# Tracing substitutions in an antibody Fv against a DUF3343 protein

The starting design is an antibody Fv modelled against a DUF3343 domain-containing protein from Bacteroidota. All structures and binding outcomes here are computed predictions, and none comes from an experiment.

Target sequence: MEERRVFLFRNIHNVIQGEKAILEKGYWYQIIPVPSNISSECGMCIHIKENDYKFVKHLLETKGIAHSIEII

Starting design: VH: EVKLVESGGGLVQPGGSLTLSCATSGFDFADDAMYWVRQTPEKRLEWVAYIGSLSASAYYSDAVKGRFTISRDNAKNTLFLQMSRLKSEDTAVYYCARLGVTDSSYWGQGTSVTVSS VL: DVVMTQTPLSLPVSLGDQASISCRSSQSVVSFSGTNLLHWYLQKPGQSPKLLIYKASNRASGVPDRFSGSGSGTDFTLKISRVEAEDLGVYFCSQGLRMSSVTFGGGTKLEIK

In silico complex, binder last:
């Protein structure tokens, strides 16, 4: 079973802002529903390739986009 | 001034190998995902490979999977494409590209690869 | 894969004409944020492709306002209000999605009648 690195957000607005930032840099991403076994304020999350997540974390921090990171 | 300069193309026999490189300057190379795109003799544009922030973060088109390897050296601002087991269908002009969704997109001038016996 | 279909394949014009090029995708190219991830490039003879329009309707840096893009979802149009000699070449649409796959239309050659 392949684990997936995801970014969780407080609301849909933050998902939208995260998507836009990632698109500007040309990175792979996928927007997926948060699994029911994970507590989250927002029902959607952003899946990132494992080897890109540190860069994406830094990108989101630089833009002031609140998030947390889980492995699902 | 943004520059992307591909090199390493040439004439190769089927089954052969080449390594393409793309020297970049004028933008934050290490921050961007990078792409190889090729243009066939029929002038079709085809995506070849994607690489994220590190060389381990690579995706390939089905046409090249298992034969080509994309990599990057962020300290030298250079993108690479190792090509092996080349086929006549790989004949194309190969471009390195920055395709982030902004008001600017950067492509090199391309390097020609011809696979012919 | 998202298949991009351009029409026409060849578009002969006289200088000063209006030109219109169509691009249709096999699937919606709308991102989660509602953005049309559809882009237009011009490849002039002997050159690499250059970005003209990004996100369906936004002109890239330095692109004259005679170029405009429109459409949403799966159907998109590039218009040139008054063709100049520097506009001649091959126009490509592409989708740049949230996945690593990028696909291109087959191209439309804009040429002198």
């Amino acid at each position: 079973m392949e684990e997936r690195r995801v970014f969780l957000f407080r609301n849909i607005h933050n998902v939208i802002q995260g998507e836009k930032a990632i698109l500007e840099k040309g990175y792979w991403y996928q927007i997926i529903p948060v699994p029911s076994n994970i507590s989250s304020e927002c029902g959607m999350c952003i899946h990132i390739k494992e080897n890109d997540y540190k860069f994406v974390k830094h990108l989101l921090e630089t833009k002031g986009i609140a998030h947390s990171i889980e492995i699902i | 001034e943004v520059k992307l300069v591909e090199s390493g193309g040439g004439l190769v026999q089927p089954g052969g190998s080449l390594t393409l490189s793309c020297a970049t300057s004028g933008f934050d190379f290490a921050d961007d995902a990078m792409y190889w795109v090729r243009q066939t003799p029929e002038k079709r544009l085809e995506w070849v490979a994607y690489i994220g922030s590190l060389s381990a973060s690579a995706y390939y088109s089905d046409a090249v999977k298992g034969r080509f390897t994309i990599s990057r050296d962020n300290a030298k601002n250079t993108l690479f494409l190792q090509m092996s087991r080349l086929k006549s269908e790989d004949t194309a002009v190969y471009y390195c590209a920055r395709l982030g969704v902004t008001d600017s997109s950067y492509w090199g001038q391309g390097t020609s690869v011809t696979v012919s016996s | 894969d998202v298949v991009m279909t351009q029409t026409p394949l060849s578009l002969p014009v006289s200088l000063g004409d209006q030109a219109s090029i169509s691009c249709r995708s096999s699937q919606s190219v709308v991102s989660f944020s509602g953005t049309n991830l559809l882009h237009w490039y011009l490849q002039k003879p002997g050159q690499s492709p250059k970005l003209l329009i990004y996100k369906a309707s936004n002109r890239a840096s330095g692109v004259p306002d005679r170029f405009s893009g429109s459409g949403s979802g799966t159907d998109f149009t590039l218009k040139i209000s008054r063709v100049e000699a520097e506009d001649l070449g091959v126009y490509f649409c592409s989708q740049g999605l949230r996945m690593s796959s990028v696909t291109f239309g087959g191209g439309t050659k804009l040429e002198i009648k």

Binder residues are marked HC (heavy chain) or LC (light chain), and unmarked residues belong to the target. Numbering is sequential along each chain and follows no antibody scheme.

LC Phe32, in CDR-L1, sits in a hydrophobic patch formed by target Ile12, Val15, Ile16, Ile31 and Met44, while LC Ser33 hydrogen-bonds to Glu19. The heavy chain makes hydrogen bonds along the target backbone from Leu23 to Trp28, and CDR-H2 extends to Lys49, Asn51, Asp52 and Phe55. Each design below adds three substitutions to the best design so far, so the effect of any one can only be inferred.

## HC Ser53Ala, HC Leu99Gly, LC Ser31Thr

According to the prediction, this variant binds better than the starting design. HC Ala53 keeps the contact with Tyr27 but gives up Phe55 and the serine's hydrogen bonds to Asn51 and Asp52. HC Leu54 picks up Phe55, and LC Thr31, with its extra methyl group, rests against Leu23. Position HC 99 has no stable contact before or after. The new nonpolar packing may offset the lost bonds. All three substitutions are carried forward.

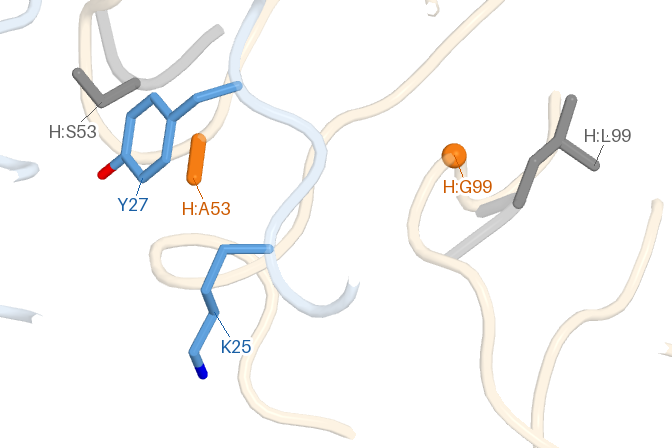
HC Ser53Ala and HC Leu99Gly with target Lys25 and Tyr27, the old binder overlaid on the new pose, with old side chains gray, new ones orange and target residues blue. Each close-up shows one of several predicted models, with close polar atoms joined by dashes; the description keeps to bonds found in a majority of the models.

## HC Ser55Leu, HC Tyr59Asp, LC Phe32Leu

The thing to know about this set is that it greatly weakens the predicted interaction. LC Leu32 no longer reaches Ile12 or Ile16. HC Asp59 trades packing against Trp28 and Lys49 for a salt bridge to Lys49, and HC Leu55 finds no lasting partner. A less well filled hydrophobic patch is a plausible cause, and the set is dropped.

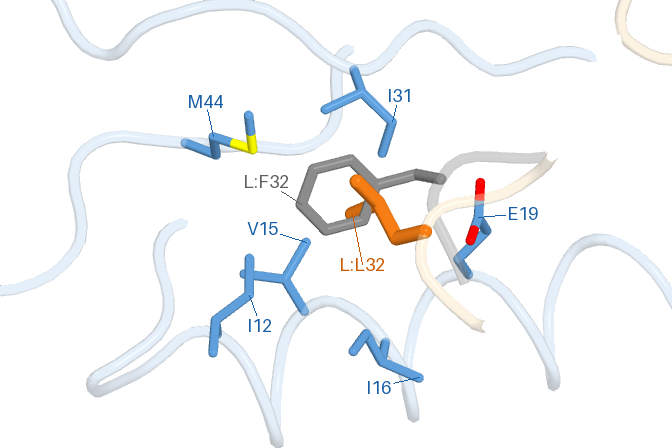
LC Phe32Leu with target Ile12, Val15, Ile16, Ile31 and Met44.

## HC Ser57Asn, HC Tyr59Ala, LC Phe32Tyr

When binding is computed for these substitutions, they hurt it badly. HC Asn57 lies against Lys49 and loses the serine's hydrogen bonds to Asp52, while HC Ala59 lets go of Trp28 and Lys49. LC Tyr32 keeps the phenylalanine's contacts, which points toward the heavy-chain losses, although a hydroxyl in a nonpolar patch could also be costly.

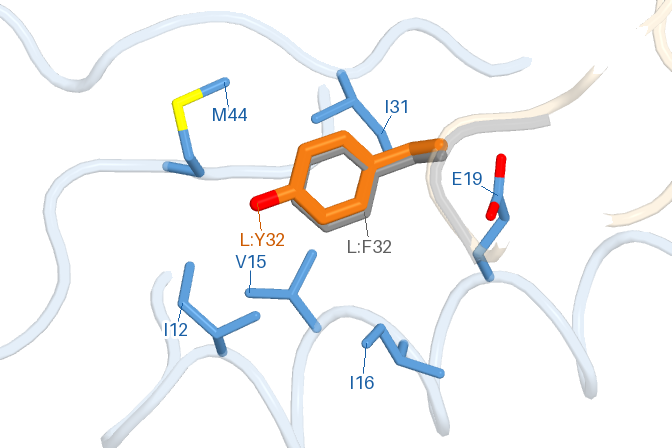
LC Phe32Tyr with target Ile12, Val15, Ile16, Ile31 and Met44.

## HC Val101Phe, LC Thr31Lys, LC Ser100Tyr

This variant is predicted to be strongly affinity-lowering. LC Lys31 contacts Tyr29 where threonine met Leu23. LC Tyr100 gains packing against Trp28, and HC Phe101, like the valine, only grazes the target. HC Ser57 also loses its backbone bond to Asp52. These modest shifts do not readily explain so large a drop.

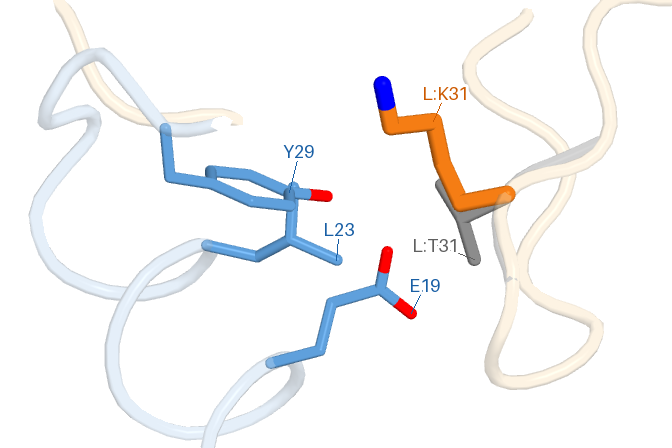
LC Thr31Lys with target Glu19, Leu23 and Tyr29.

## HC Ala53Thr, LC Phe32Tyr, LC Ser33Asp

The prediction has this design binding far worse than the best design so far. Its placement is too uncertain to read contacts from. In the parent, LC Ser33 hydrogen-bonds to Glu19 through both side chain and backbone, so aspartate would probably bring two negative charges together.

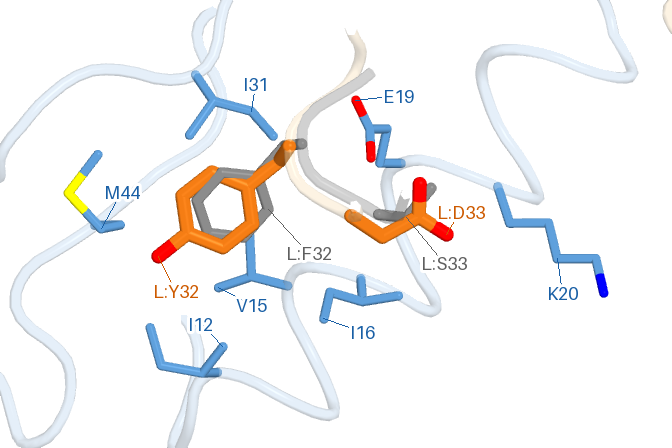
LC Phe32Tyr and LC Ser33Asp with target residues including Ile16, Glu19 and Lys20.

## HC Ala56Lys, HC Ser57Ala, LC Met99His

What matters about this combination is that it weakens the modelled interaction. HC Ala57 lacks the serine hydroxyl and loses the hydrogen bonds to Asp52. HC Lys56 meets Asn51 in place of Tyr27 and Asp52, and LC His99 meets Trp28 in place of Gly26. New hydrogen bonds elsewhere, to Lys49 and Glu19, apparently do not make up for the looser hold on Asp52.

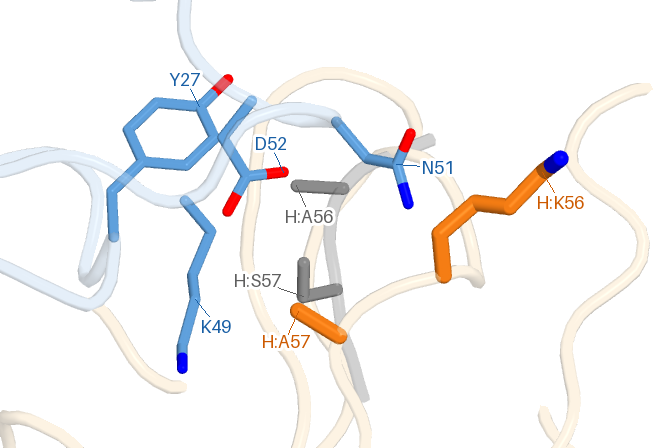
HC Ser57Ala and HC Ala56Lys with target Tyr27, Lys49, Asn51 and Asp52.

## HC Leu54Tyr, LC Thr31Arg, LC Ser33His

Computed binding suffers severely with these substitutions. No reliable pose emerges, so only the old contacts offer clues: HC Leu54 against Phe55, LC Thr31 against Leu23, and LC Ser33 among Ile16, Glu19 and Lys20. Each replacement is larger, which makes crowding a reasonable guess.

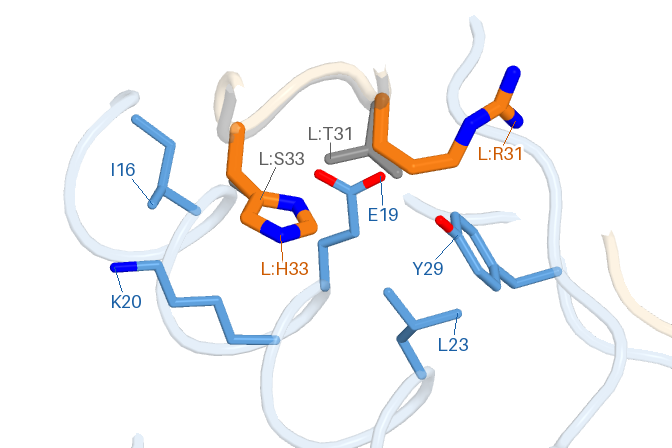
LC Ser33His and LC Thr31Arg with target Ile16, Glu19, Lys20, Leu23 and Tyr29.

## HC Tyr50Lys, HC Leu54Phe, HC Tyr59Val

This variant is modelled as roughly affinity-preserving. HC Lys50 donates a hydrogen bond to the Gly26 backbone, as tyrosine does, and HC Phe54 stays against Phe55. HC Val59 loses Trp28 and only brushes Lys49, but HC Ala53 gains a backbone bond to Lys25 and LC Arg98 reaches Tyr29. Gains and losses seem to balance, and the set is not kept.

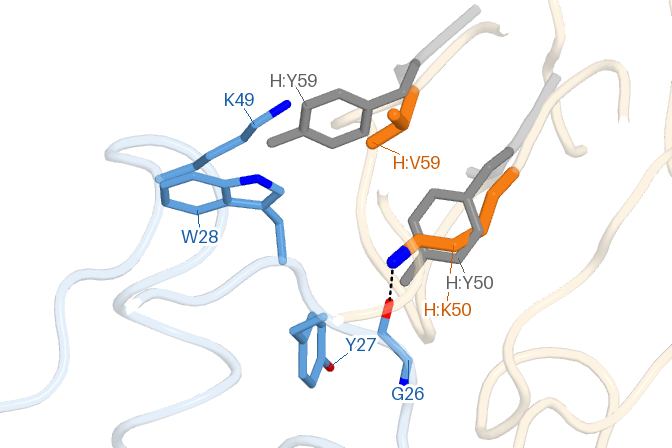
HC Tyr50Lys and HC Tyr59Val with target Gly26, Tyr27, Trp28 and Lys49.

## HC Ala53Leu, HC Tyr59Arg, LC Ser33Thr

According to the prediction, this design binds far worse than the best design so far. It cannot be placed with confidence, so the cause is uncertain. LC Thr33 retains a hydroxyl, but its branch may not fit beside Ile16 and Glu19. Alternatively, HC Arg59 could repel Lys49, or HC Leu53 could crowd Tyr27.

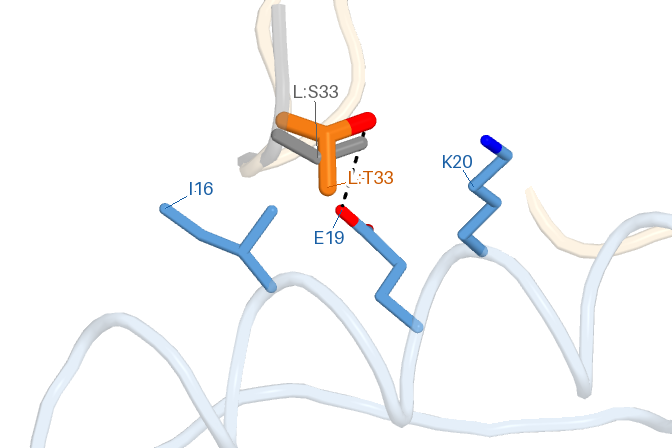
LC Ser33Thr with target Ile16, Glu19 and Lys20.

## HC Asp32Arg, HC Ala53Ile, LC Phe32Tyr

The main point about this set is that it weakens the predicted interaction. HC Ile53 still lies against Tyr27 and LC Tyr32 still occupies the hydrophobic patch, so the contacts explain little. HC Arg32 loses the aspartate's faint contact with Lys25, and a positive charge near that lysine may be unfavorable.

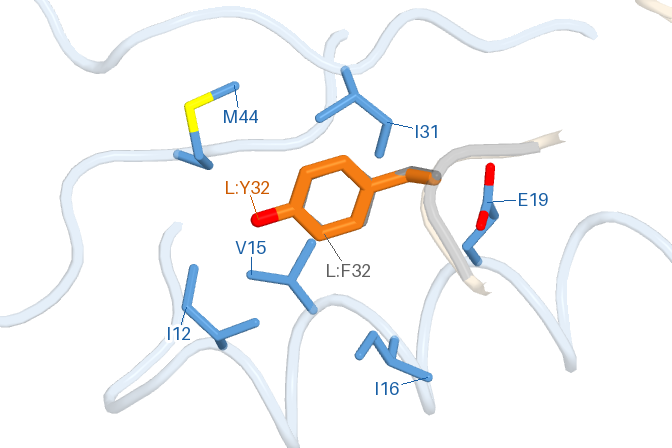
LC Phe32Tyr with target Ile12, Val15, Ile16, Ile31 and Met44.

## HC Asp31Glu, HC Ser55Asp, LC Gly96Ser

Evaluated together, these substitutions hurt predicted binding. HC Glu31 gains a backbone hydrogen bond to Tyr27 and HC Asp32 forms a salt bridge with Lys25, but HC Ser57 loses its backbone bond to Asp52. Neither HC Asp55 nor LC Ser96 holds a contact. Added negative charge in the loop facing Asp52 might outweigh the gains.

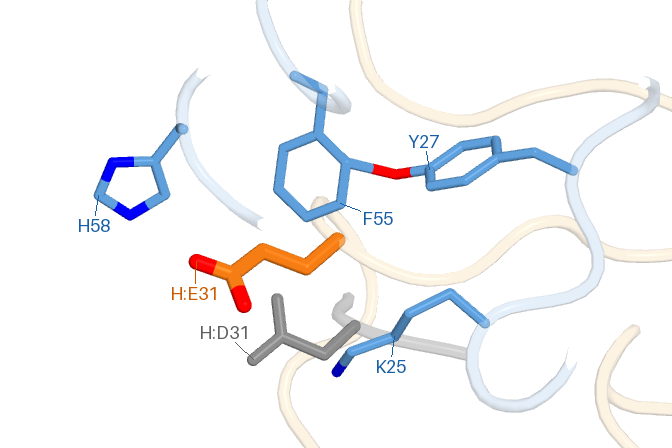
HC Asp31Glu with target Lys25, Tyr27, Phe55 and His58.

## HC Asp32Asn, HC Ser57Arg, LC Ser33Met

This variant is computed to be sharply affinity-lowering. There is no trustworthy pose to inspect. The design removes the serine hydroxyls that bond to Asp52 and Glu19, along with a negative charge near Lys25, so it may loosen both chains' hold at once.

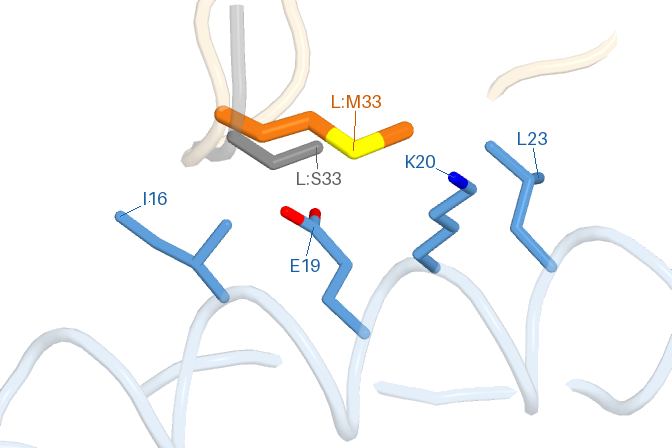
LC Ser33Met with target Ile16, Glu19, Lys20 and Leu23.

## HC Tyr50Asp, HC Leu54Asn, HC Gly100Asn

By the prediction, this design binds about as well as the best design so far. HC Asp50 loses the bond to Gly26, while HC Asn54 still contacts Phe55. HC Asn100 packs against Leu23 and Glu24 and hydrogen-bonds to their backbone, where glycine hardly reaches. That gain in CDR-H3 may offset the loss in CDR-H2. Nothing is carried forward.

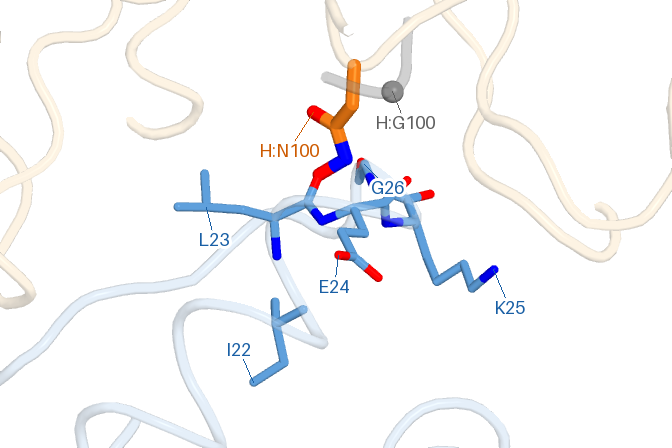
HC Gly100Asn with target Ile22 through Gly26.

## HC Asp31Glu, HC Asp32Tyr, HC Ala56Gly

The thing to know about this combination is that it strengthens the predicted interaction. Both old aspartates only skim Lys25. Now the longer HC Glu31 forms a salt bridge with it and a backbone bond to Tyr27, while HC Tyr32 both packs against the lysine and hydrogen-bonds to it. HC Gly56 exchanges packing against Tyr27 and Asp52 for a backbone bond to Asn51. Nearby, HC Ala53 settles against Asp52 and Phe55 and takes over the backbone bond to Asp52 from HC Ser57.

HC Asp31Glu also appears in an earlier, weaker design, so the gain probably depends on its companions. All three substitutions are carried forward into the new best design so far.

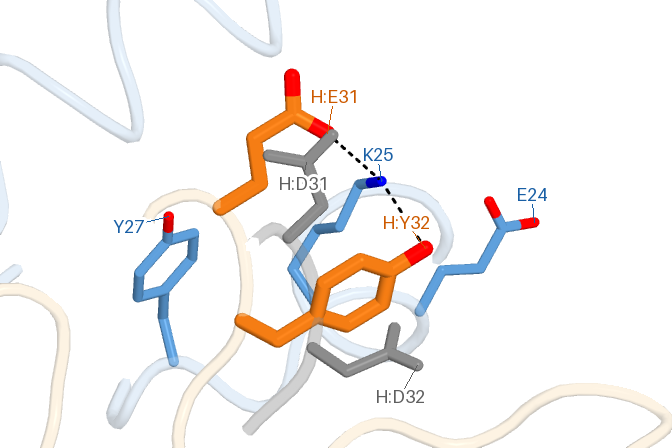
HC Asp31Glu and HC Asp32Tyr with target Glu24, Lys25 and Tyr27.

## HC Tyr32Val, HC Gly100Phe, HC Val101Ala

When binding is computed for this set, it falls steeply. HC Val32 loses Lys25, HC Phe100 finds no stable contact, and HC Ala101 lacks the valine's backbone bond to Leu23. Backbone bonds from HC Glu31, HC Ala33 and HC Ala53 also disappear, suggesting that the heavy-chain loops sit differently on the target.

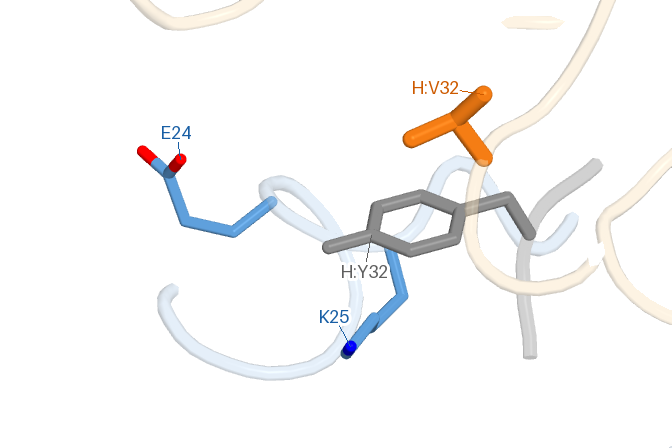
HC Tyr32Val with target Glu24 and Lys25.

## HC Tyr32Phe, HC Tyr50Gly, LC Ser33Gly

This variant is predicted to lower affinity greatly. Each substitution removes a hydroxyl. HC Phe32 still lies against Lys25 but cannot hydrogen-bond to it, HC Gly50 loses the bonds to Gly26 and Trp28, and LC Gly33 keeps only its backbone bond to Glu19. The combined loss of side-chain hydrogen bonds is a likely cause.

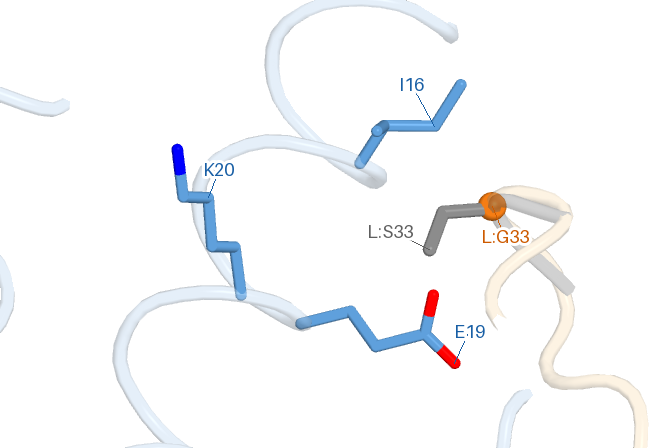
LC Ser33Gly with target Ile16, Glu19 and Lys20.

## HC Tyr32Trp, HC Gly56Asn, LC Ser100Arg

According to the prediction, this design binds far worse than the best design so far. HC Trp32 packs against Lys25 without the tyrosine's hydrogen bond. HC Asn56 bonds to Asn51 through its side chain instead of its backbone, LC Arg100 leans on Trp28, and HC Ala53 loses its packing against Asp52. The missing Lys25 bond may contribute, though the contacts only partly explain the drop.

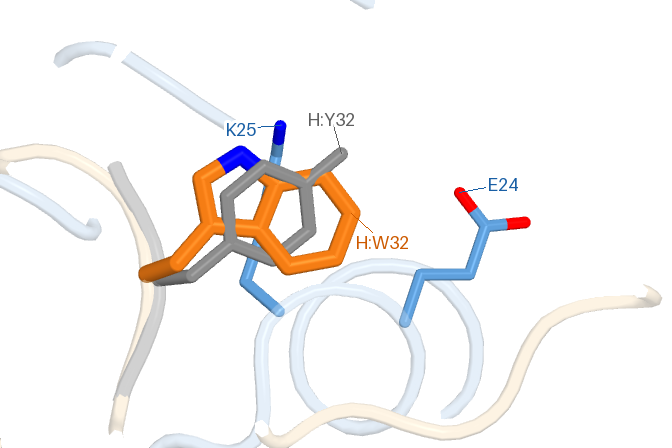
HC Tyr32Trp with target Glu24 and Lys25.

## The final design and what the target favors

The best design overall combines HC Ser53Ala, HC Leu99Gly and LC Ser31Thr with HC Asp31Glu, HC Asp32Tyr and HC Ala56Gly. It is predicted to bind far better than the start, with a confidently modelled interface.

Final design: VH: EVKLVESGGGLVQPGGSLTLSCATSGFDFAEYAMYWVRQTPEKRLEWVAYIGALSGSAYYSDAVKGRFTISRDNAKNTLFLQMSRLKSEDTAVYYCARGGVTDSSYWGQGTSVTVSS VL: DVVMTQTPLSLPVSLGDQASISCRSSQSVVTFSGTNLLHWYLQKPGQSPKLLIYKASNRASGVPDRFSGSGSGTDFTLKISRVEAEDLGVYFCSQGLRMSSVTFGGGTKLEIK

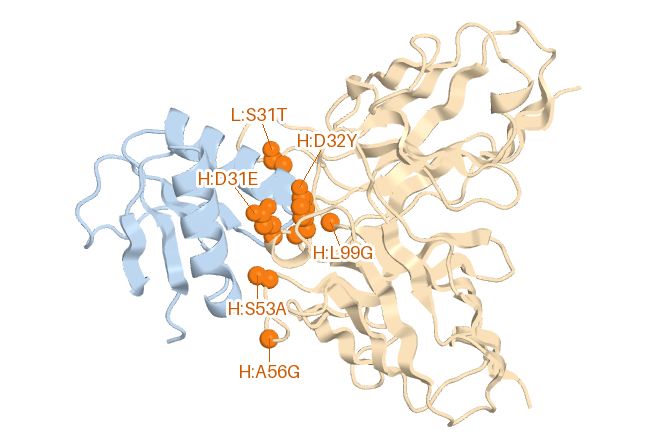
The final complex, with the target pale blue, the binder pale orange and side chains that differ from the start as orange spheres.

On the light chain, the predictions favor phenylalanine at LC 32 to fill the hydrophobic patch and serine at LC 33 to hydrogen-bond with Glu19. Every design that replaces either fares worse, although always alongside other substitutions.

On the heavy chain, they favor glutamate at HC 31 and tyrosine at HC 32, which surround Lys25 with a negative charge, a ring and a hydroxyl. Small residues suit the surface at Asn51 and Asp52: HC Ala53 and HC Gly56 bond through their backbones, and HC Ser57 through its hydroxyl. HC Ala33 and HC Val101 add backbone bonds to Lys25 and Leu23. Positions HC 50, HC 54 and HC 59 look more tolerant, at least when new contacts form elsewhere.

The predictions argue against larger or acidic side chains at LC 33, long positive ones at LC 31, and losing the hydroxyls that bond to Glu19, Lys25 and Asp52.